Engineer: The target is the mitomycin resistance protein: MSSPDRRDDTTGQTDLLELANVGPAVARHLARVGITRTGQLAGLDPVELYDRLCALDGRRYDPCLLDTFMSAVEQADGGPARPWWDYTAGRKRLLSERVR

The starting antibody Fv is: VH: EVQLQESGPSLVKPSQTLSLTCSVTGDRITRGRWSWIRKFPGNKLEYMGYISFTGSTYYHPSLKSRISITRDTSKNQHYLQLSSVTTEDTATYYCANGNFVYWGEGTLVTVSA VL: DIVLTQSPATLSVTPGDSVSLSCRASQSVSNRLHWYQQKSHESPRLLIKYASMRISGIPSRFSGSGSGTDFTLSINSVETEDFGMYFCQQRTFGSTTFGGGTKLEIK

Predicted starting complex, target first:
């Protein structure tokens, strides 16, 4: 991801690309589930976003996409920029504790 | 509805460890982040730190040597420990969720000999 | 360490007045600036997230603006229930700090 000196003059999709682990493909996935600005991510459940995307497409995406969503939500809440693979253990625990 | 409630002693002696519990209902502490904030006399707020759903912690640098935030996921509780307290640690202590929409009621802790 | 400076420290007004509260950051926080209200004997209440996004249930007389280092909370036609403390907060990449607060009081 490039980090030019230009200022973002809107709150559109470009501020999602400022998040670590969020490139154009992830930003497109987020847009398809209604997320076009970083402020909309704050406080959301990343598992619900992932499930919504999977339901939209009738398939299961690679679980690493959920790790990326977890990273994006944490950054939107003011947390650190960490590699997406730091979230894998937490993802597995969350999924094992869900009530179905 | 998410609800948070702080509990612990209201009076702590200098040099002791302040220990508080945040009990959470309506959500699981294995999601998101869970924070501690305190308000000093004179209405100044200080962010103290968080524990994340992964168990990772962040502590404000001014408290780093004295603070510990832990959790018990089976009780859906998270805990604040602040060691070596002085009268300057007298404050109302709050817990809050990661986006700060839900806060506990706050508990006043007085540090006095 | 990002310092948030709120001004004025106290703002005395009559109900019906419109007011603006300032928060200035020591370095850019982009749009990651949030506003809280705290009335006597209550917990802080989030009003505005991400500079301008009003939280559900907050009256439309509250609005926020700004970006970078200079932010404003506006209250259009203050009501008696609005008196109390107002805090700004930044949350950027592992850093969370609050401003010193502005007290909104009845003249």
């Amino acid at each position: 991801m490039s980090s030019p000196d230009r200022r973002d003059d809107t709150t559109g999709q470009t501020d999602l690309l400022e998040l670590a682990n969020v490139g154009p493909a992830v930003a497109r996935h987020l847009a398809r589930v209604g997320i076009t600005r970083t402020g909309q991510l704050a406080g959301l459940d990343p598992v619900e976003l992932y499930d919504r995307l999977c339901a939209l497409d009738g398939r299961r995406y690679d679980p690493c996409l959920l790790d990326t969503f977890m990273s994006a939500v944490e950054q939107a809440d003011g947390g650190p920029a960490r590699p997406w693979w730091d979230y894998t253990a937490g993802r597995k625990r969350l999924l094992s504790e869900r009530v179905r | 509805e998410v609800q948070l409630q702080e509990s612990g002693p209201s009076l702590v002696k200098p040099s002791q460890t302040l220990s508080l519990t945040c009990s959470v209902t309506g959500d699981r502490i294995t999601r998101g982040r869970w924070s501690w904030i305190r308000k000093f006399p004179g209405n100044k707020l200080e962010y103290m730190g968080y524990i994340s759903f992964t168990g990772s912690t962040y502590y404000h640098p001014s408290l780093k040597s004295r603070i510990s935030i832990t959790r018990d996921t089976s009780k859906n509780q998270h805990y604040l420990q602040l060691s070596s307290v002085t009268t300057e640690d007298t404050a109302t202590y709050y817990c809050a969720n990661g986006n700060f929409v839900y806060w506990g009621e706050g508990t006043l802790v007085t540090v006095s000999a | 360490d990002i310092v948030l400076t709120q001004s004025p420290a106290t703002l005395s007004v009559t109900p019906g007045d419109s007011v603006s509260l300032s928060c200035r950051a020591s370095q850019s926080v982009s749009n990651r600036l949030h506003w809280y209200q705290q009335k006597s004997h209550e917990s802080p209440r989030l009003l505005i997230k991400y500079a301008s996004m009003r939280i559900s249930g907050i009256p439309s007389r509250f609005s926020g603006s700004g970006s970078g280092t200079d932010f404003t909370l506006s209250i259009n036609s203050v009501e008696t229930e609005d008196f109390g403390m107002y805090f700004c907060q930044q949350r950027t990449f592992g850093s969370t700090t609050f401003g010193g607060g502005t007290k909104l009081e009845i003249k």

Analyst: Every structure and binding outcome here is a computed prediction, and nothing has been measured.

Engineer: Numbering each chain sequentially, the first mutant has VH T30L, VL Y50K and VL R91S. T30 hydrogen-bonds to target E97, Y50 rests on target T38 and G39 and bonds to the A76 backbone, and R91 bonds to the target D77 backbone. Is this a predicted improvement or a regression?

Analyst: A large regression, with no reliable pose. Disturbing three hydrogen bonds at once may be too much. The starting design remains the current lead.

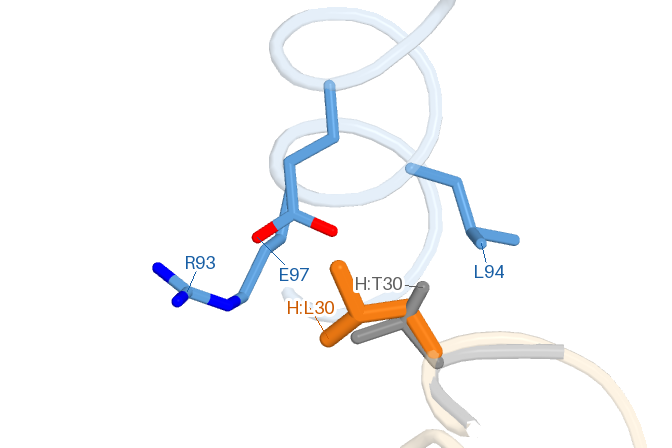
VH T30L, overlaid on the earlier pose near target R93, L94 and E97, with the old side chain gray, the new orange and target residues blue. Only one of the repeated predictions is pictured each time, with dashes for its possible hydrogen bonds; only those that persist from model to model count as bonds in the text.

Engineer: Would predicted binding be better or worse after VH S52M and F53V? In CDR-H2, S52 grazes target E74, while F53 lies against target M70, Y87, G90 and L94.

Analyst: Worse, and the model cannot place it with confidence. Valine probably covers too little of that largely hydrophobic patch, though methionine may contribute to the loss.

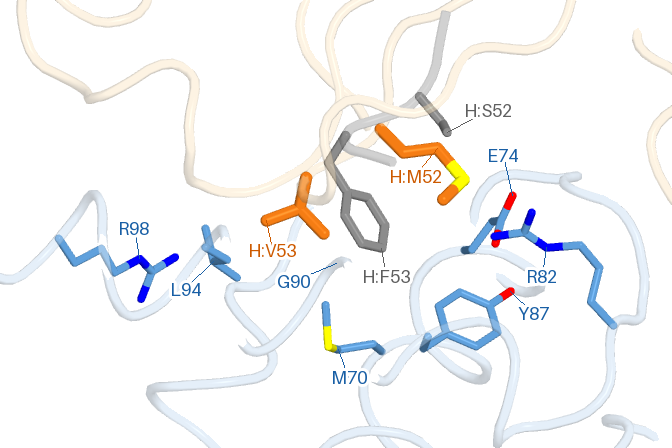
VH F53V and S52M near target M70, E74, Y87 and L94.

Engineer: Would I regret ordering VH S52A with VL R91F and T92L? S52 brushes target E74; in CDR-L3, R91 bonds to the target D77 backbone and T92 skims G78.

Analyst: Probably; predicted binding gets worse, and the pose is uncertain. Phenylalanine cannot donate arginine's hydrogen bond, which is one plausible cause.

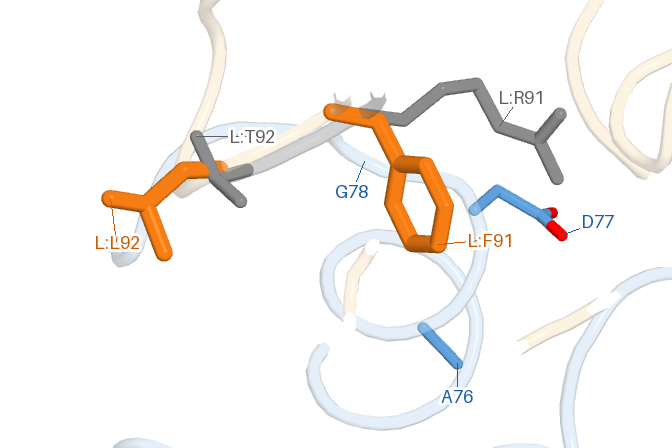
VL R91F and T92L near target A76, D77 and G78.

Engineer: Do VH G32R, Y58N and N99G make a stronger or weaker candidate? G32 and Y58 have no lasting target contact, and N99 in CDR-H3 sits against target A42 and G43.

Analyst: Much stronger in the predictions, so all three enter the current lead. VH R32 bonds to the target G43 backbone and leans on D45, G99 makes only light contact, and N58 makes none. VH R31 also gains packing against target D45 and V47, and VH T54 against Y87. Arginine likely suits this acidic loop, with glycine perhaps making room, but no substitution is isolated.

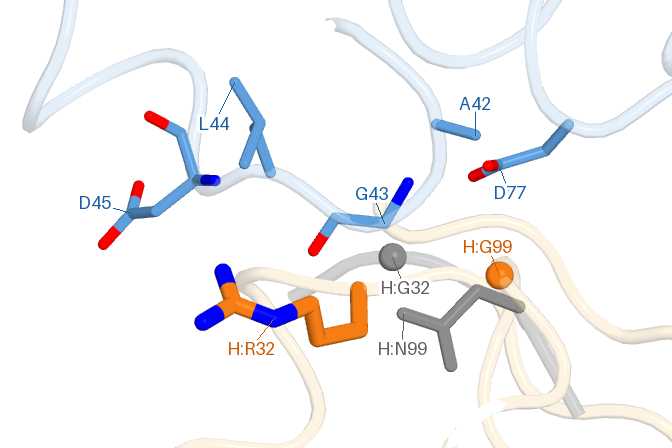
VH N99G and G32R beside target A42, G43, D45 and D77.

Engineer: Next come VH R32H, Y50R and F53R. R32 holds target G43 and D45, Y50 bonds to target E74 and touches G79, and F53 now covers target P46, M70, E74 and Y87. Does the model see progress or a setback?

Analyst: A large setback, without a dependable pose. Histidine has less reach than arginine, and replacing two aromatics with charges probably spoils the packing.

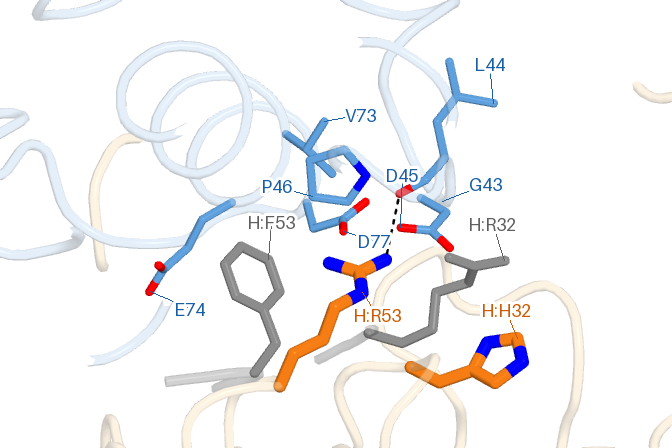
VH F53R and R32H near target G43, D45, P46 and E74.

Engineer: Should it bind better or worse with VL Y50K and F93Y? Y50 engages target T38, G39 and A76, and F93 rests on target Q75.

Analyst: Far worse, by prediction, and no pose is convincing. Both mutants carrying Y50K have fared badly, suggesting lysine is a poor substitute for a flat ring here.

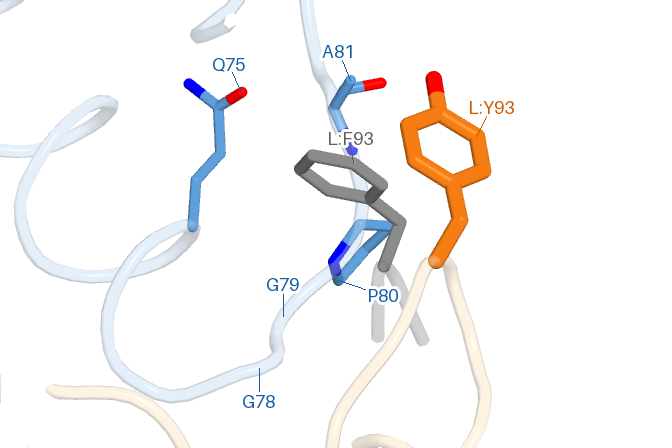
VL F93Y, overlaid on the earlier pose, near target Q75, G78 and P80.

Engineer: Would VH R33Q with VL N31D be an order to regret? R33 lies against target D77 and bonds to its backbone; N31 bonds to target D15.

Analyst: Probably; computed binding falls and the pose changes. VH Q33 bonds to the target G43 backbone and touches L44, while VL D31 forms a salt bridge with target R82. Aspartate may be repelled by D15, encouraging the shift.

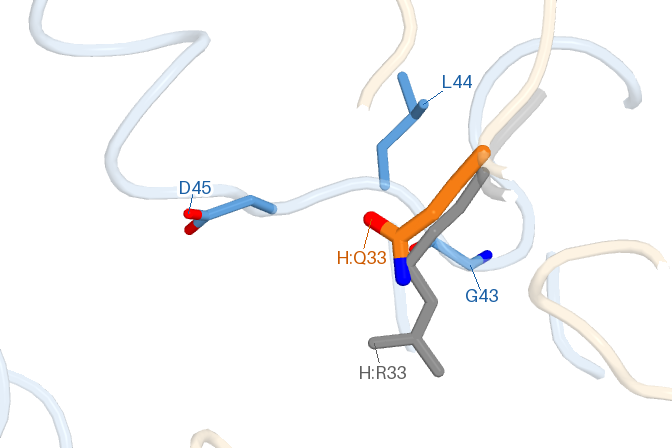
VH R33Q near target G43, L44 and D45, with the old binder overlaid on the new pose.

Engineer: Is VL Y50H with F93S a stronger or weaker prospect? Y50 contacts target T38, G39 and A76; F93 contacts target Q75.

Analyst: Weaker, the predictions suggest. H50 keeps only target G39, and S93 just skims target G78 to P80. Histidine seems too short to make tyrosine's bond to A76, although the Q75 packing goes too.

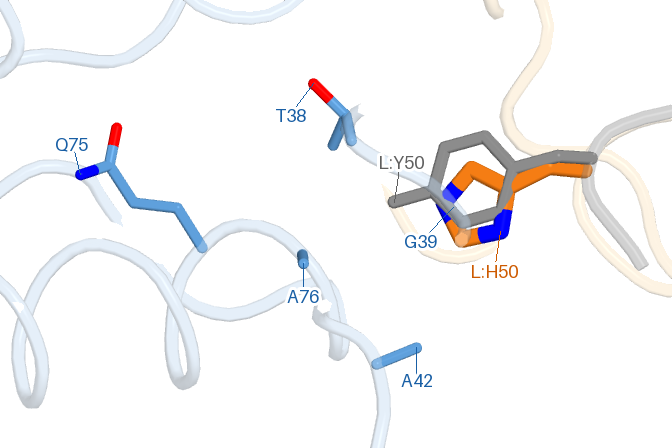
VL Y50H near target T38, G39 and A76.

Engineer: What about VH G99A with VL K49F and Y50F? G99 grazes target A42, G43 and D77. Framework K49 bonds to the target G39 backbone, and Y50 bonds to that of A76 while covering T38 and G39. Improvement or regression?

Analyst: A large predicted regression. A99 meets target A42, F49 meets G39 and A42, and F50 retains the ring packing. VH R33 even gains a salt bridge to target D77 and a bond to the E74 backbone. But both VL backbone bonds vanish, suggesting that packing cannot replace them.

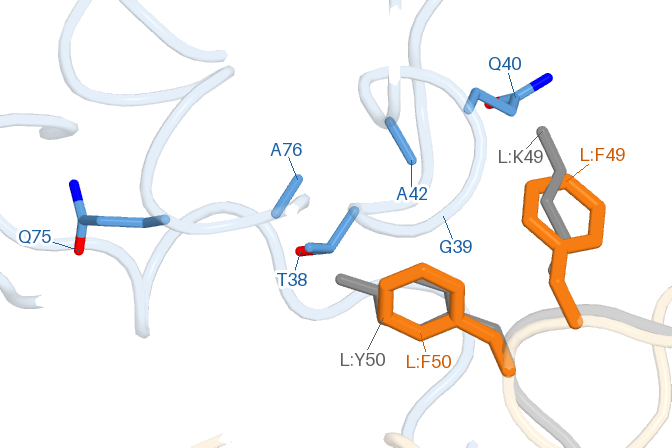
VL Y50F and K49F near target T38, G39, A42 and A76.

Engineer: Would it bind better or worse with VH R33Q and VL F93S together? R33 packs and bonds at target D77, and F93 lies on target Q75.

Analyst: Better, according to the model, and both join the current lead. Q33 only brushes target E74 and D77, and S93 brushes G78 to P80, so the contacts do not explain the gain. Their earlier partners, VL N31D and Y50H, now look the likelier causes of those losses.

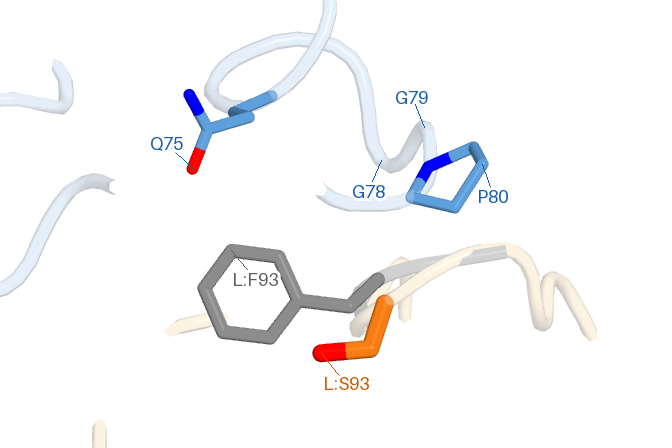
VL F93S near target Q75, G78, G79 and P80.

Engineer: Would I regret VL N31H with Y50L? N31 now has no stable target contact, while Y50 still holds target T38, G39 and A76.

Analyst: Very likely; predicted binding drops sharply and the placement is unreliable. Leucine offers neither ring nor hydroxyl, which fits the other losses at VL position 50.

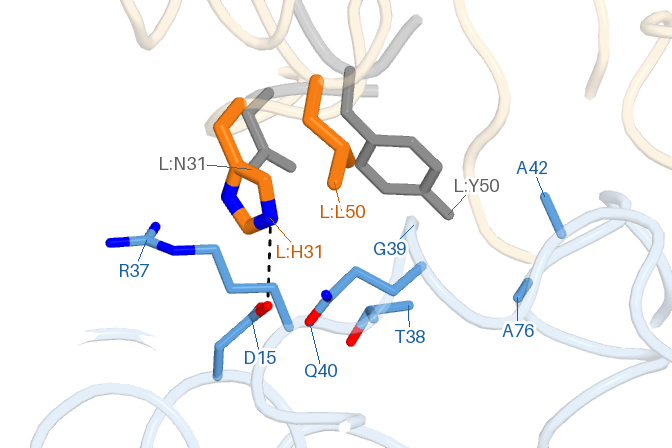
VL Y50L and N31H near target D15, T38, G39 and A76.

Engineer: Take VH R32F, Y50R and G99R. R32 engages target G43 and D45, Y50 engages target E74 and G79, and G99 lightly meets target A42, G43 and D77. Stronger or weaker?

Analyst: Much weaker, as modelled. F32 hardly reaches target G43, R50 switches to the D77 backbone, and R99 presses on A42 and G43. VH Q33 and S52 gain hydrogen bonds, but VH R31 loses target V47 and VH T54 loses Y87. The new arginines apparently cannot make up for the displaced contacts.

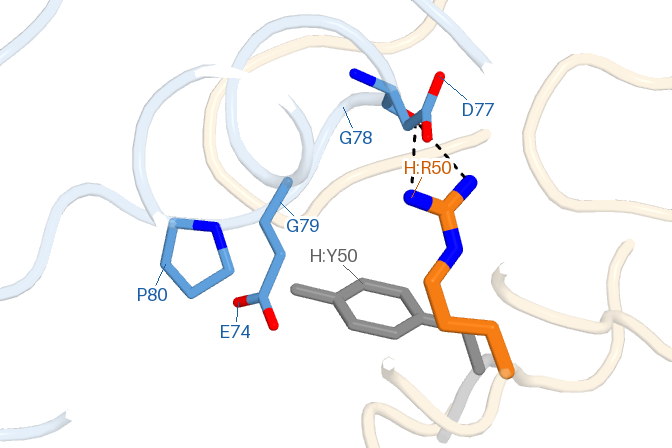
VH Y50R near target E74, D77 and G79.

Engineer: Are VH R28H and T30E a step forward or back? In CDR-H1, R28 makes no persistent contact, and T30 now only grazes target L94 and E97.

Analyst: Neither; predicted binding is on par, and the current lead stays. H28 remains uninvolved. E30 packs against target L94 but sits near the like-charged E97, so those effects may cancel.

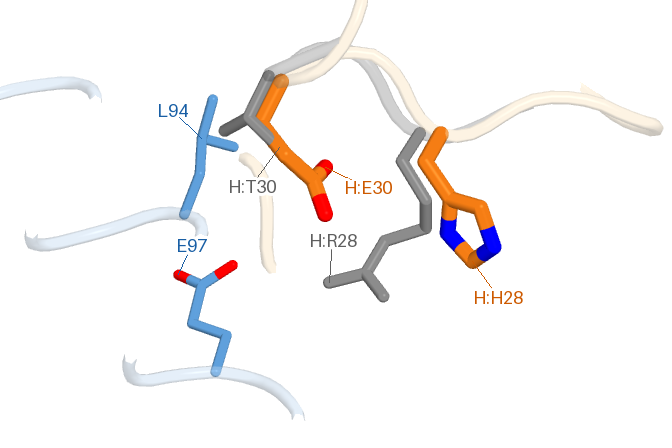
VH T30E and R28H near target L94 and E97.

Engineer: Better or worse after VH Y50G, VH F53Y and VL R32V? Y50 holds target E74 and G79, F53 covers target P46, M70, V73 and E74, and VL R32 bonds to the target Q75 backbone.

Analyst: Far worse, computationally. Y53 keeps similar packing, but G50 and V32 lose contact. VH R32 also lets go of target G43 and D45, and VL G94 loses its backbone bond to G78. Removing two supports probably unsettles the interface, despite new bonds from VH Q33 and S52.

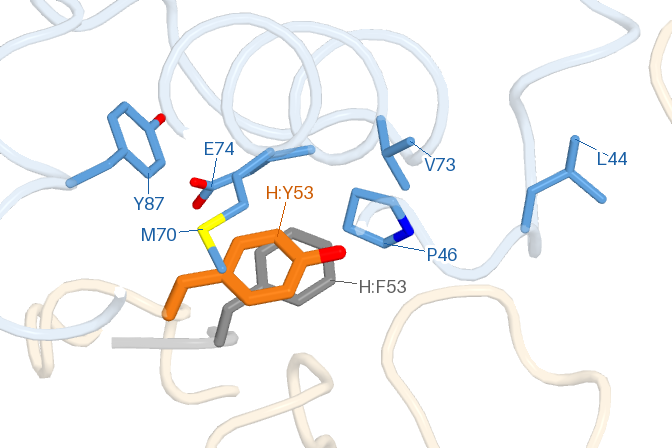
VH F53Y near target P46, M70, E74 and Y87.

Engineer: Would I be sorry to order VH R31K with R32E? R31 forms a salt bridge with target D45 and touches V47, while R32 contacts D45 and the G43 backbone.

Analyst: Probably; expected binding is far poorer. K31 still touches target D45 but pairs with E48 instead, and E32 scarcely meets G43. VL R32 also loses its bond to target Q75. Glutamate is likely unwelcome beside D45 and cannot donate the G43 bond.

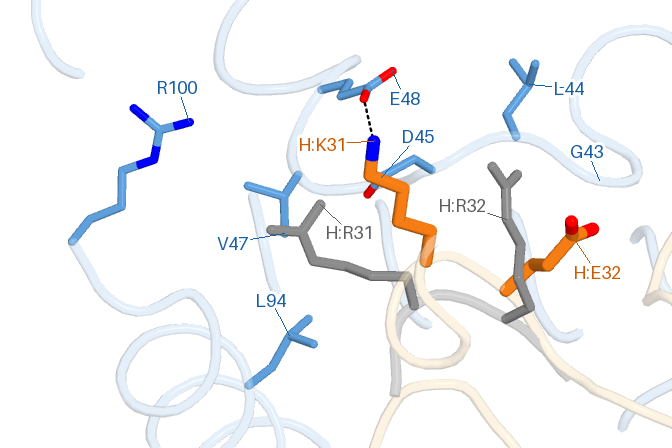
VH R31K and R32E near target G43, D45, V47 and E48.

Engineer: Do VH Q33T, S52Y and T54N strengthen or weaken the candidate? Q33 brushes target E74 and D77, and S52 brushes E74 and R82. T54 lies on target Y87 and G90, with a backbone hydrogen bond to R93.

Analyst: They are predicted to weaken it greatly. T33 bonds to target D77, and Y52 bonds to the M70 backbone amid E74 and Y87. However, N54 keeps only glancing contacts, VH F53 loses target E74, and VL R91 loses its D77 packing. The bulky tyrosine may crowd its neighbors out.

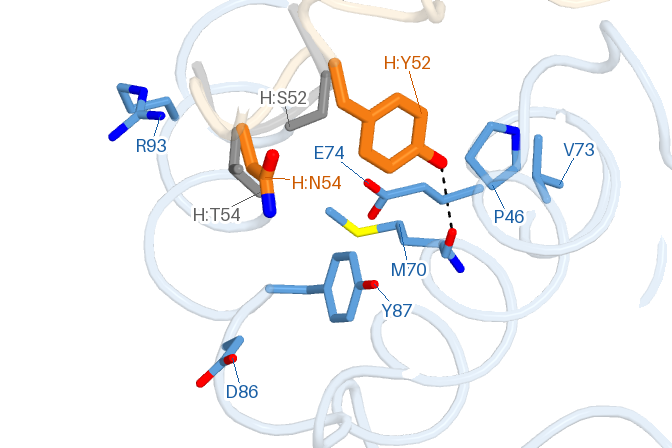
VH T54N and S52Y near target M70, E74, Y87 and R93.

Engineer: Is VH R31F with VH S56D and VL R91T an improvement or a regression? R31 pairs with target D45 and touches V47, S56 bonds to target R82, and R91 packs and bonds at target D77.

Analyst: A predicted regression. D56 gains a salt bridge to target R82, and F31 packs against D45 and L94, but T91 only grazes D77 and G78. Target D45 loses its salt bridge and its VH R32 packing, and now has VH D27 nearby. Losing two arginines probably outweighs the new charge pair.

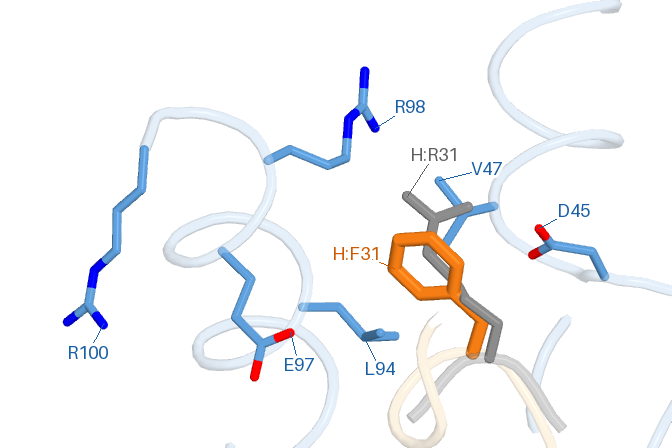
VH R31F near target D45, V47 and L94.

Engineer: Would binding be better or worse with VH F53S and VL Y50K? F53 covers target P46, M70, V73 and E74; Y50 holds target T38, G39 and A76.

Analyst: Far worse in the prediction, with no trustworthy pose. Stripping an aromatic from each chain likely leaves both patches poorly covered.

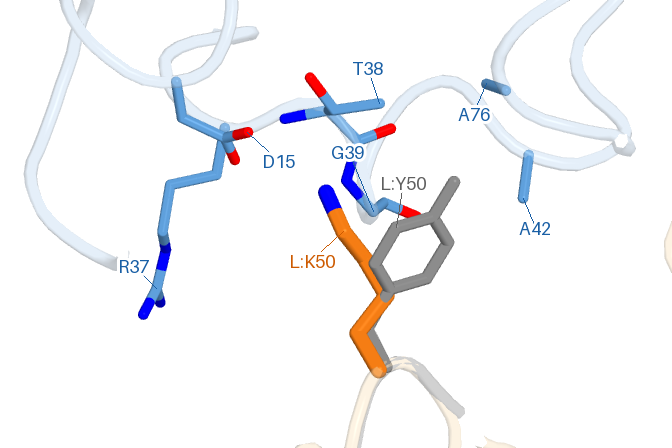
VL Y50K, overlaid on the earlier pose, near target T38, G39 and A76.

Engineer: Which design comes out best overall?

Analyst: The one with VH G32R, R33Q, Y58N and N99G plus VL F93S. It has a confidently modelled interface and is predicted to bind far better than the start: VH: EVQLQESGPSLVKPSQTLSLTCSVTGDRITRRQWSWIRKFPGNKLEYMGYISFTGSTNYHPSLKSRISITRDTSKNQHYLQLSSVTTEDTATYYCANGGFVYWGEGTLVTVSA VL: DIVLTQSPATLSVTPGDSVSLSCRASQSVSNRLHWYQQKSHESPRLLIKYASMRISGIPSRFSGSGSGTDFTLSINSVETEDFGMYFCQQRTSGSTTFGGGTKLEIK

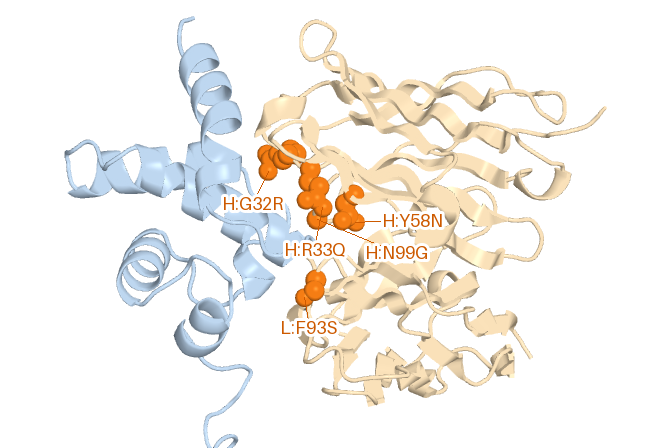
The final complex, with the target pale blue, the binder pale orange and changed side chains as orange spheres.

Engineer: So what does this target want from a binder?

Analyst: The predictions favor arginines at VH 31 and 32 for target D45 and the G43 backbone, phenylalanine at VH 53 for the patch around P46, M70 and V73, and tyrosine at VH 50 for E74. Small polar VH T54 and S56 serve target R93 and R82.

They also favor hydrogen bonds to the target's backbone: VL K49 to G39, Y50 to A76, R32 to Q75, R91 to D77 and G94 to G78. VL Y50 seems to need both ring and hydroxyl, since every mutant replacing it fares worse.

Glutamine at VH 33, glycine at VH 99 and serine at VL 93 are favored despite their light contact. The predictions discourage acid beside target D45, bulk at VH 52 and trading backbone bonds for hydrophobic packing. Because substitutions always come in groups, each single-position preference remains an inference.